An exposed β-strand edge beside a patch of nonpolar side chains poses a double problem: a partner has to replace the hydrogen bonds that water made to the backbone while also covering the greasy surface. Such a site lay on the target here, the UPF0145 protein D9V37_02535 from Actinomycetes. All structures and binding outcomes below were predictions, with no affinity measurements behind them.

Target sequence: MLVTTTNDLPGWEITKVCGEVFGLTVRSRNAFSQMGSGFKSVFGGELKGMTKNLSDSRMEVMNRMLEEARAKGGNAVVAMRFDTSEMGDTWTEICAYGTAVVAVPVTDAAKESARELGYGV

Starting binder, a 67-residue miniprotein: QTLEEFLQGPEAPLGRALLRTAVLIGLAYPEFELFEFSEERMYHLRVRRIDRDGRPRFRIEFEPRPR

The binder's first strand paired with the target's N-terminal strand, and its second helix lay against the target's C-terminal helix and the loop around T6. Each mutant of the binder was compared with the template, the best design up to that point.

## Mutant 1: positions 32 and 35

With F to H at position 32 and F to W at position 35, the binder was predicted to bind far less strongly. In its first strand, F32 had rested on target T6, and F35 on target V3, M62, M80 and F82. The mutant had no reliable pose, and this comparison alone could not apportion blame.

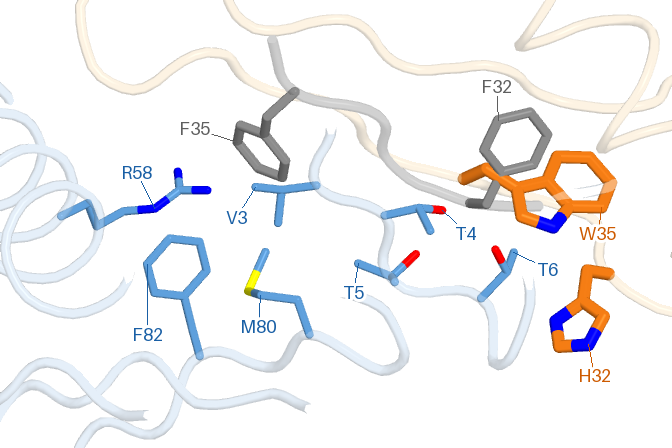
F to H at 32 and F to W at 35, overlaid on the template's pose near target V3, T6 and F82, with old side chains gray, new ones orange and target residues blue. Dashes in these pictures mark polar contacts in a single prediction; the text goes by what most predictions agree on, which may be fewer bonds.

## Mutant 2: position 32

Given F to R at position 32, the mutant was expected to fall far short of the template. No dependable complex emerged. A charged, flexible side chain was probably a poor substitute for the nonpolar ring against target T6.

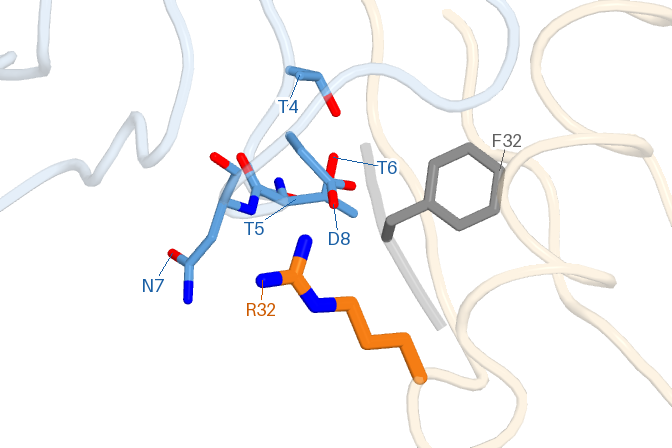
F to R at 32, overlaid on the template's pose near target T6 and D8.

## Mutant 3: positions 29 and 35

The short version for Y to E at position 29 with F to T at position 35: likely much worse binding. The binder's loop residue Y29 had covered target T6, D8 and P10 and hydrogen-bonded to D8. Glutamate might have repelled that aspartate, while threonine offered little to cover the patch under binder F35. The pose was uncertain, and either mutation could have been responsible.

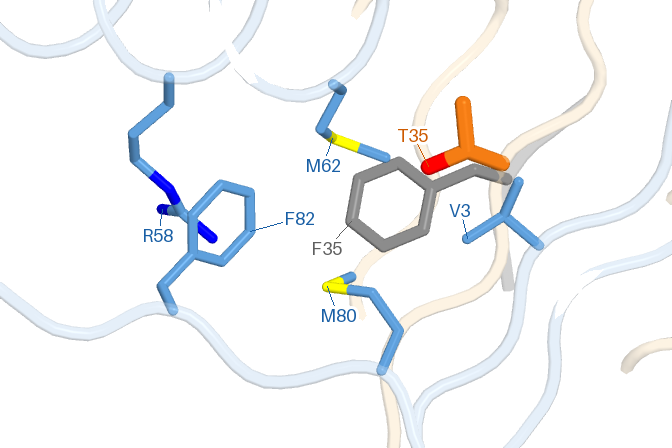
F to T at 35, beside target V3, M62, M80 and F82.

## Mutant 4: positions 36 and 67

In the mutant with E to Q at position 36 and R to A at position 67, predicted recognition of the target was intact. The strand residue at 36 still touched target L2 and L117, its hydrogen bond shifting from the backbone of M1 to that of L2. Its charge seemed dispensable. Neither residue at the binder's C-terminus made steady contact.

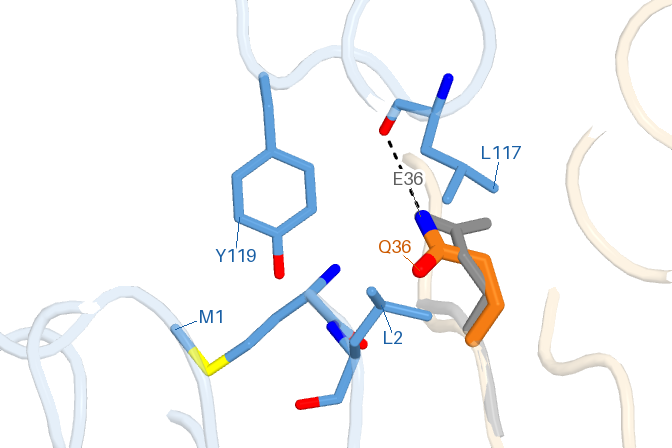
E to Q at 36, beside target M1, L2 and L117.

## Mutant 5: position 34

Changing L to M at position 34 was predicted to weaken binding greatly. This strand leucine had only grazed target L2, V3 and T4, so its contacts did not explain why the mutant lacked a credible pose. It may have supported the binder's own fold.

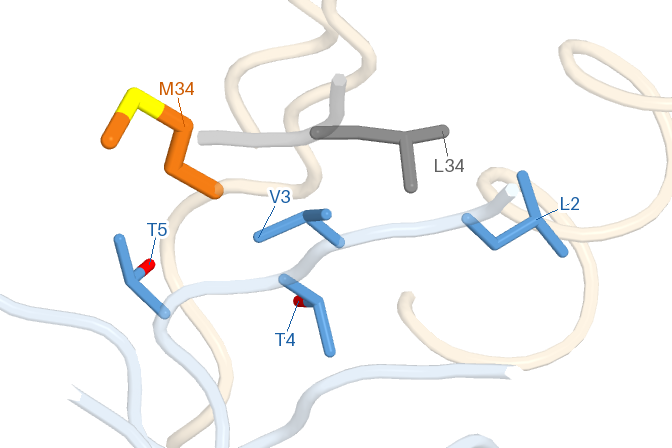
L to M at 34, overlaid on the template's pose near target L2, V3 and T4.

## Mutant 6: position 35

Given F to W at position 35 alone, the mutant was expected to surpass the template by a wide margin. Tryptophan kept the backbone pairing with target V3 and the packing on V3, M62, M80 and F82, and also reached T5. A ring extending further than phenylalanine's plausibly suited this broad patch. The result pointed to histidine at 32 as the trouble in mutant 1. This design became the template.

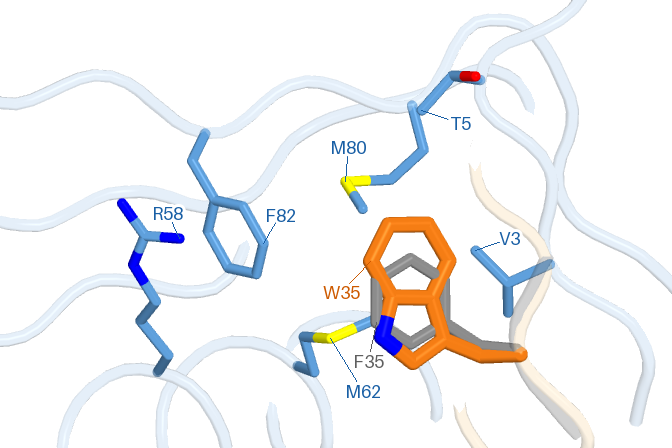
F to W at 35, among target V3, T5, M62, M80 and F82.

## Mutant 7: positions 36 and 39

The short version for E to Y at position 36 with E to D at position 39: likely better binding. Tyrosine lay on target L2 and L117 and hydrogen-bonded to the backbone of L117, in place of glutamate's bonds to M1 and L2. A ring may have covered those leucines better, though the mutations were not separated here. Position 39, in a loop, made no steady contact before or after. Both passed into the new template.

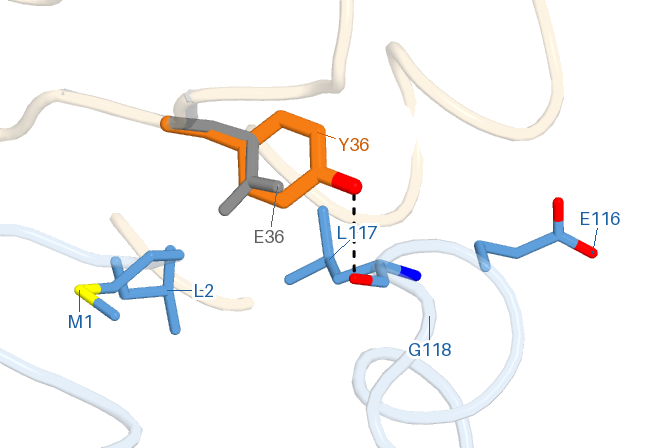
E to Y at 36, beside target M1, L2 and L117.

## Mutant 8: position 36

In the mutant with Y to E at position 36, predicted recognition was much poorer, with no trustworthy pose. This reversal kept binder D39, supporting tyrosine as the useful mutation in mutant 7. The contacts did not explain so large a drop, since earlier templates had tolerated glutamate.

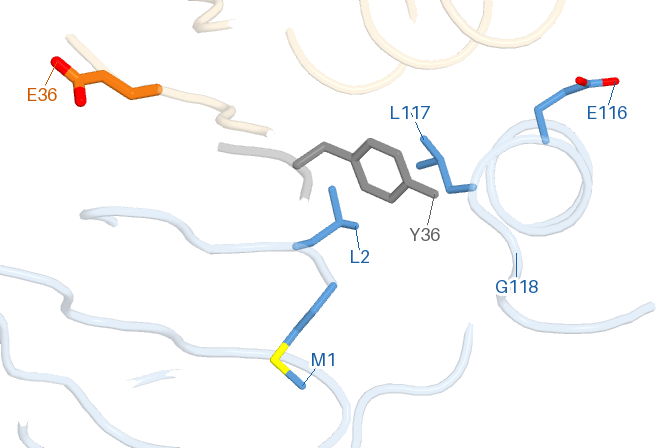
Y to E at 36, overlaid on the template's pose near target L2 and L117.

## Mutant 9: positions 13 and 37

With P to E at position 13 and F to W at position 37, the binder was predicted to bind far less strongly. Glutamate in the second helix placed a negative charge near target E116, which proline had simply touched. Tryptophan kept the strand pairing with target M1 and the packing on M62 and L66, but left V3 for M59 and N63. Repulsion, poor fit or both could have been at fault.

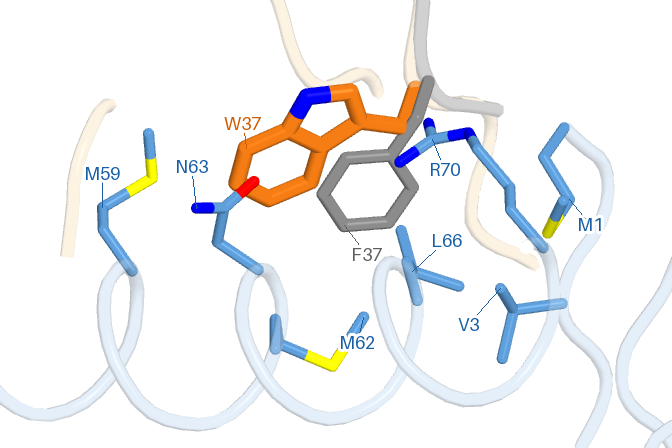
F to W at 37, among target V3, M59, M62, N63 and L66.

## Mutant 10: position 36

Given Y to F at position 36, the mutant was expected to roughly equal the template, which was retained. Phenylalanine lost the hydrogen bond to target L117 but packed on M1, L2 and L117. The ring apparently mattered more than the hydroxyl.

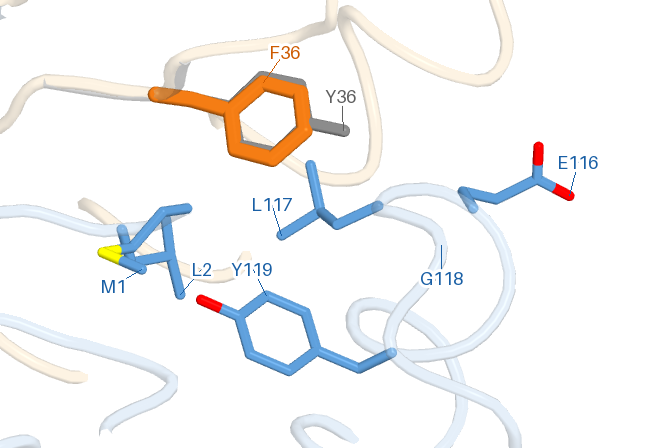
Y to F at 36, beside target M1, L2 and L117.

## Mutant 11: positions 24 and 42

The short version for L to D at position 24 with M to V at position 42: likely little change. On the second helix, leucine had lain against target A109 and A110, whereas aspartate only brushed P10 and A109. On the second strand, valine still reached target M59. The leucine's packing seemed peripheral, and the template stayed.

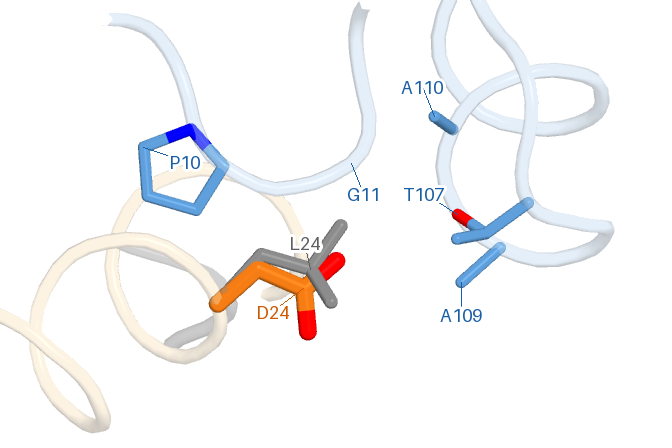
L to D at 24, near target P10, A109 and A110.

## Mutant 12: positions 21 and 33

In the mutant with T to N at position 21 and E to D at position 33, predicted recognition was essentially intact. Asparagine in the helix traded packing on target L2 for hydrogen bonds to W12 and S113, while binder A17 and R20 lost theirs to S113, perhaps an even exchange. Position 33 kept its backbone bonds to target T4 and T5. Neither mutation was kept.

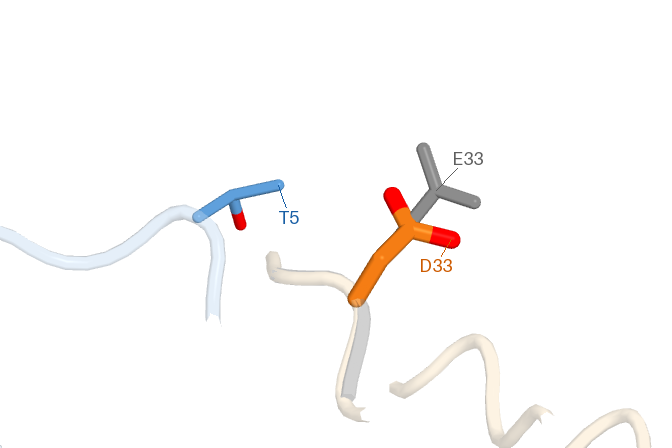
E to D at 33, beside target T5.

## Mutant 13: position 25

With I to W at position 25, the binder was predicted to bind about as strongly, so isoleucine stayed. This helix position still touched target L9 and P10, exchanged T6 for T4, and gained a hydrogen bond to the backbone of P10. Binder A17 and T21 lost contacts, which may have offset any gain.

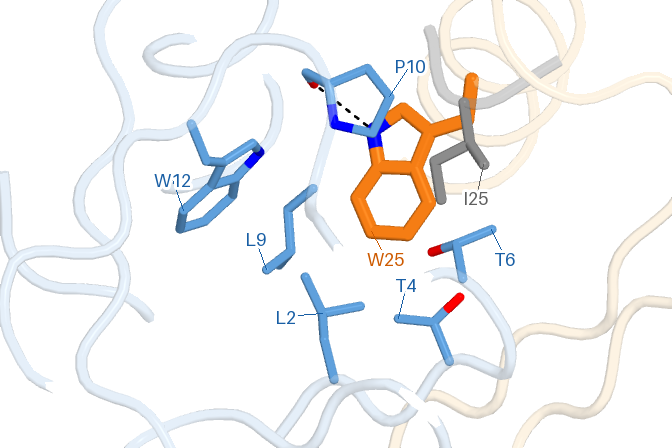
I to W at 25, among target T4, T6, L9 and P10.

## Mutant 14: position 18

Given L to A at position 18, the mutant was expected to fall well short of the template. Leucine had packed on target L117, which alanine scarcely reached, and neighboring binder A17 lost its hold on target S113. The leucine probably helped seat the two helices together.

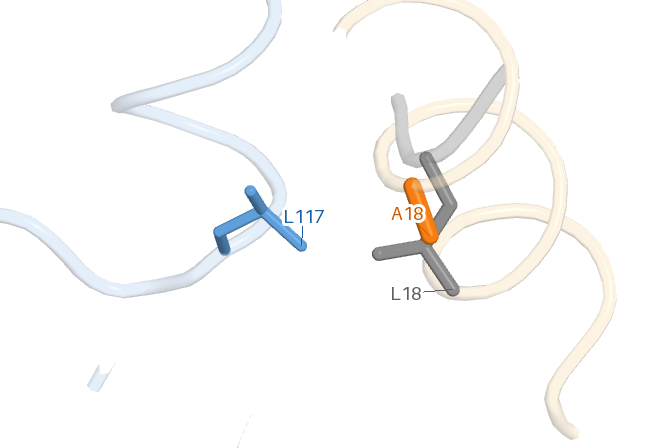
L to A at 18, beside target L117.

## Mutant 15: position 17

The short version for A to V at position 17: likely worse binding. Valine still touched target S113, E116 and L117, but the backbone hydrogen bond to S113 vanished, as did packing by binder P13, L18 and R20. The branched side chain may have wedged the helices apart.

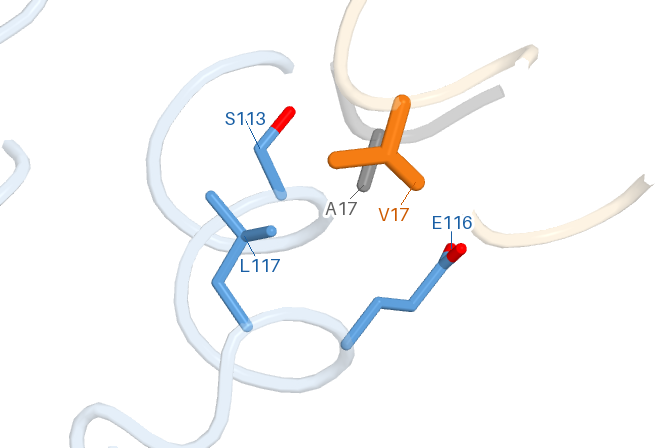
A to V at 17, against target S113, E116 and L117.

## Mutant 16: position 33

In the mutant with E to Q at position 33, predicted recognition was about the same, and the template stood. The bonds to target T4 and T5 came from the binder's backbone, which presumably explained why glutamate, aspartate and glutamine all served.

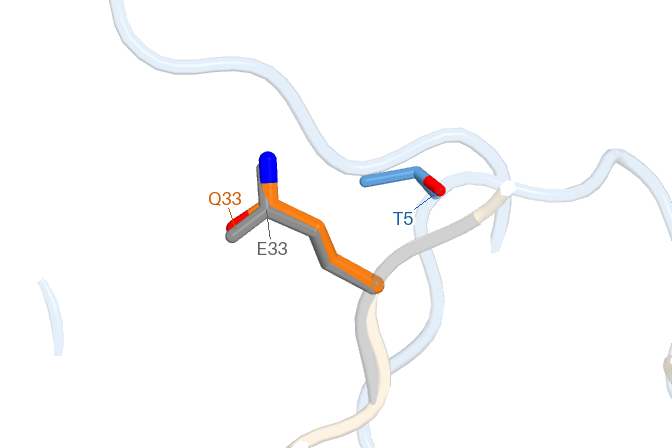
E to Q at 33, beside target T5.

## Mutant 17: position 35

Changing W to Y at position 35 was predicted to leave binding much as it was, so tryptophan stayed. Tyrosine kept the pairing with target V3 and the packing on V3, M62 and M80, without touching T5 or F82. Those outer contacts therefore seemed inessential, provided a long aromatic side chain covered the rest.

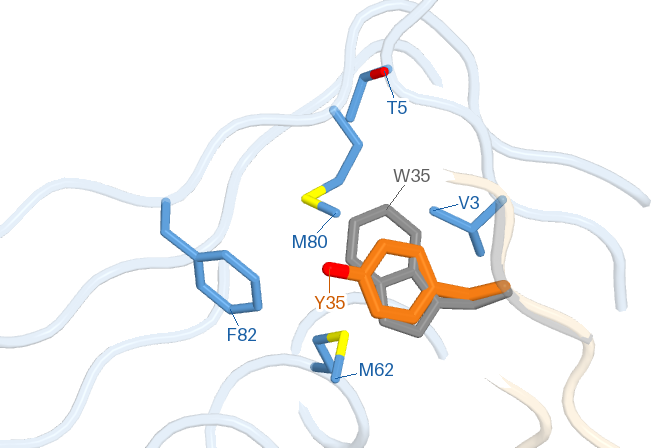
W to Y at 35, among target V3, T5, M62, M80 and F82.

## The resulting design

The best design was mutant 7, carrying F to W at position 35, E to Y at position 36 and E to D at position 39. It had a confidently modelled interface and was predicted to bind far better than the starting binder.

Final sequence: QTLEEFLQGPEAPLGRALLRTAVLIGLAYPEFELWYFSDERMYHLRVRRIDRDGRPRFRIEFEPRPR

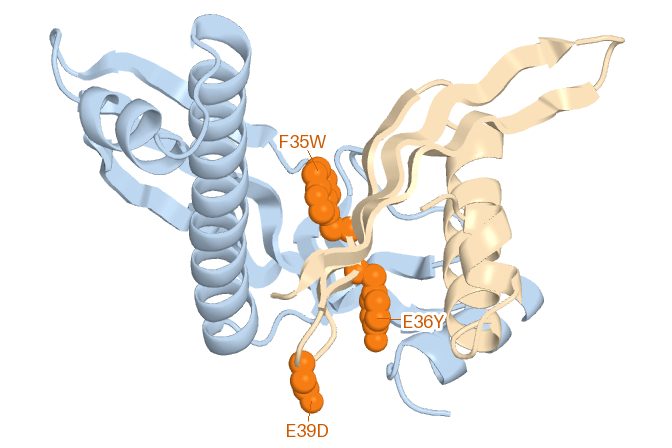
The whole final complex, with the target pale blue, the binder pale orange and side chains that differ from the start as orange spheres.

## What the target asked of a binder

The predictions favored a strand paired through binder positions 33, 35 and 37 with target T5, V3 and M1. They favored tryptophan or tyrosine at 35 over the target's V3, M62 and M80 patch, tyrosine or phenylalanine at 36 against target L2 and L117, and retention of F32 and L34. On the helix, they favored a small alanine at 17 beside a full-sized leucine at 18. Positions 21, 24, 25, 33 and 42 tolerated the side chains tried.

The predictions disfavored arginine and probably histidine at 32, methionine at 34, glutamate at 36, branching at 17 and truncation at 18. Binder P13, Y29 and F37 were changed only in paired mutants that scored poorly, so keeping them was the cautious choice, as was avoiding acidic residues next to target D8 and E116.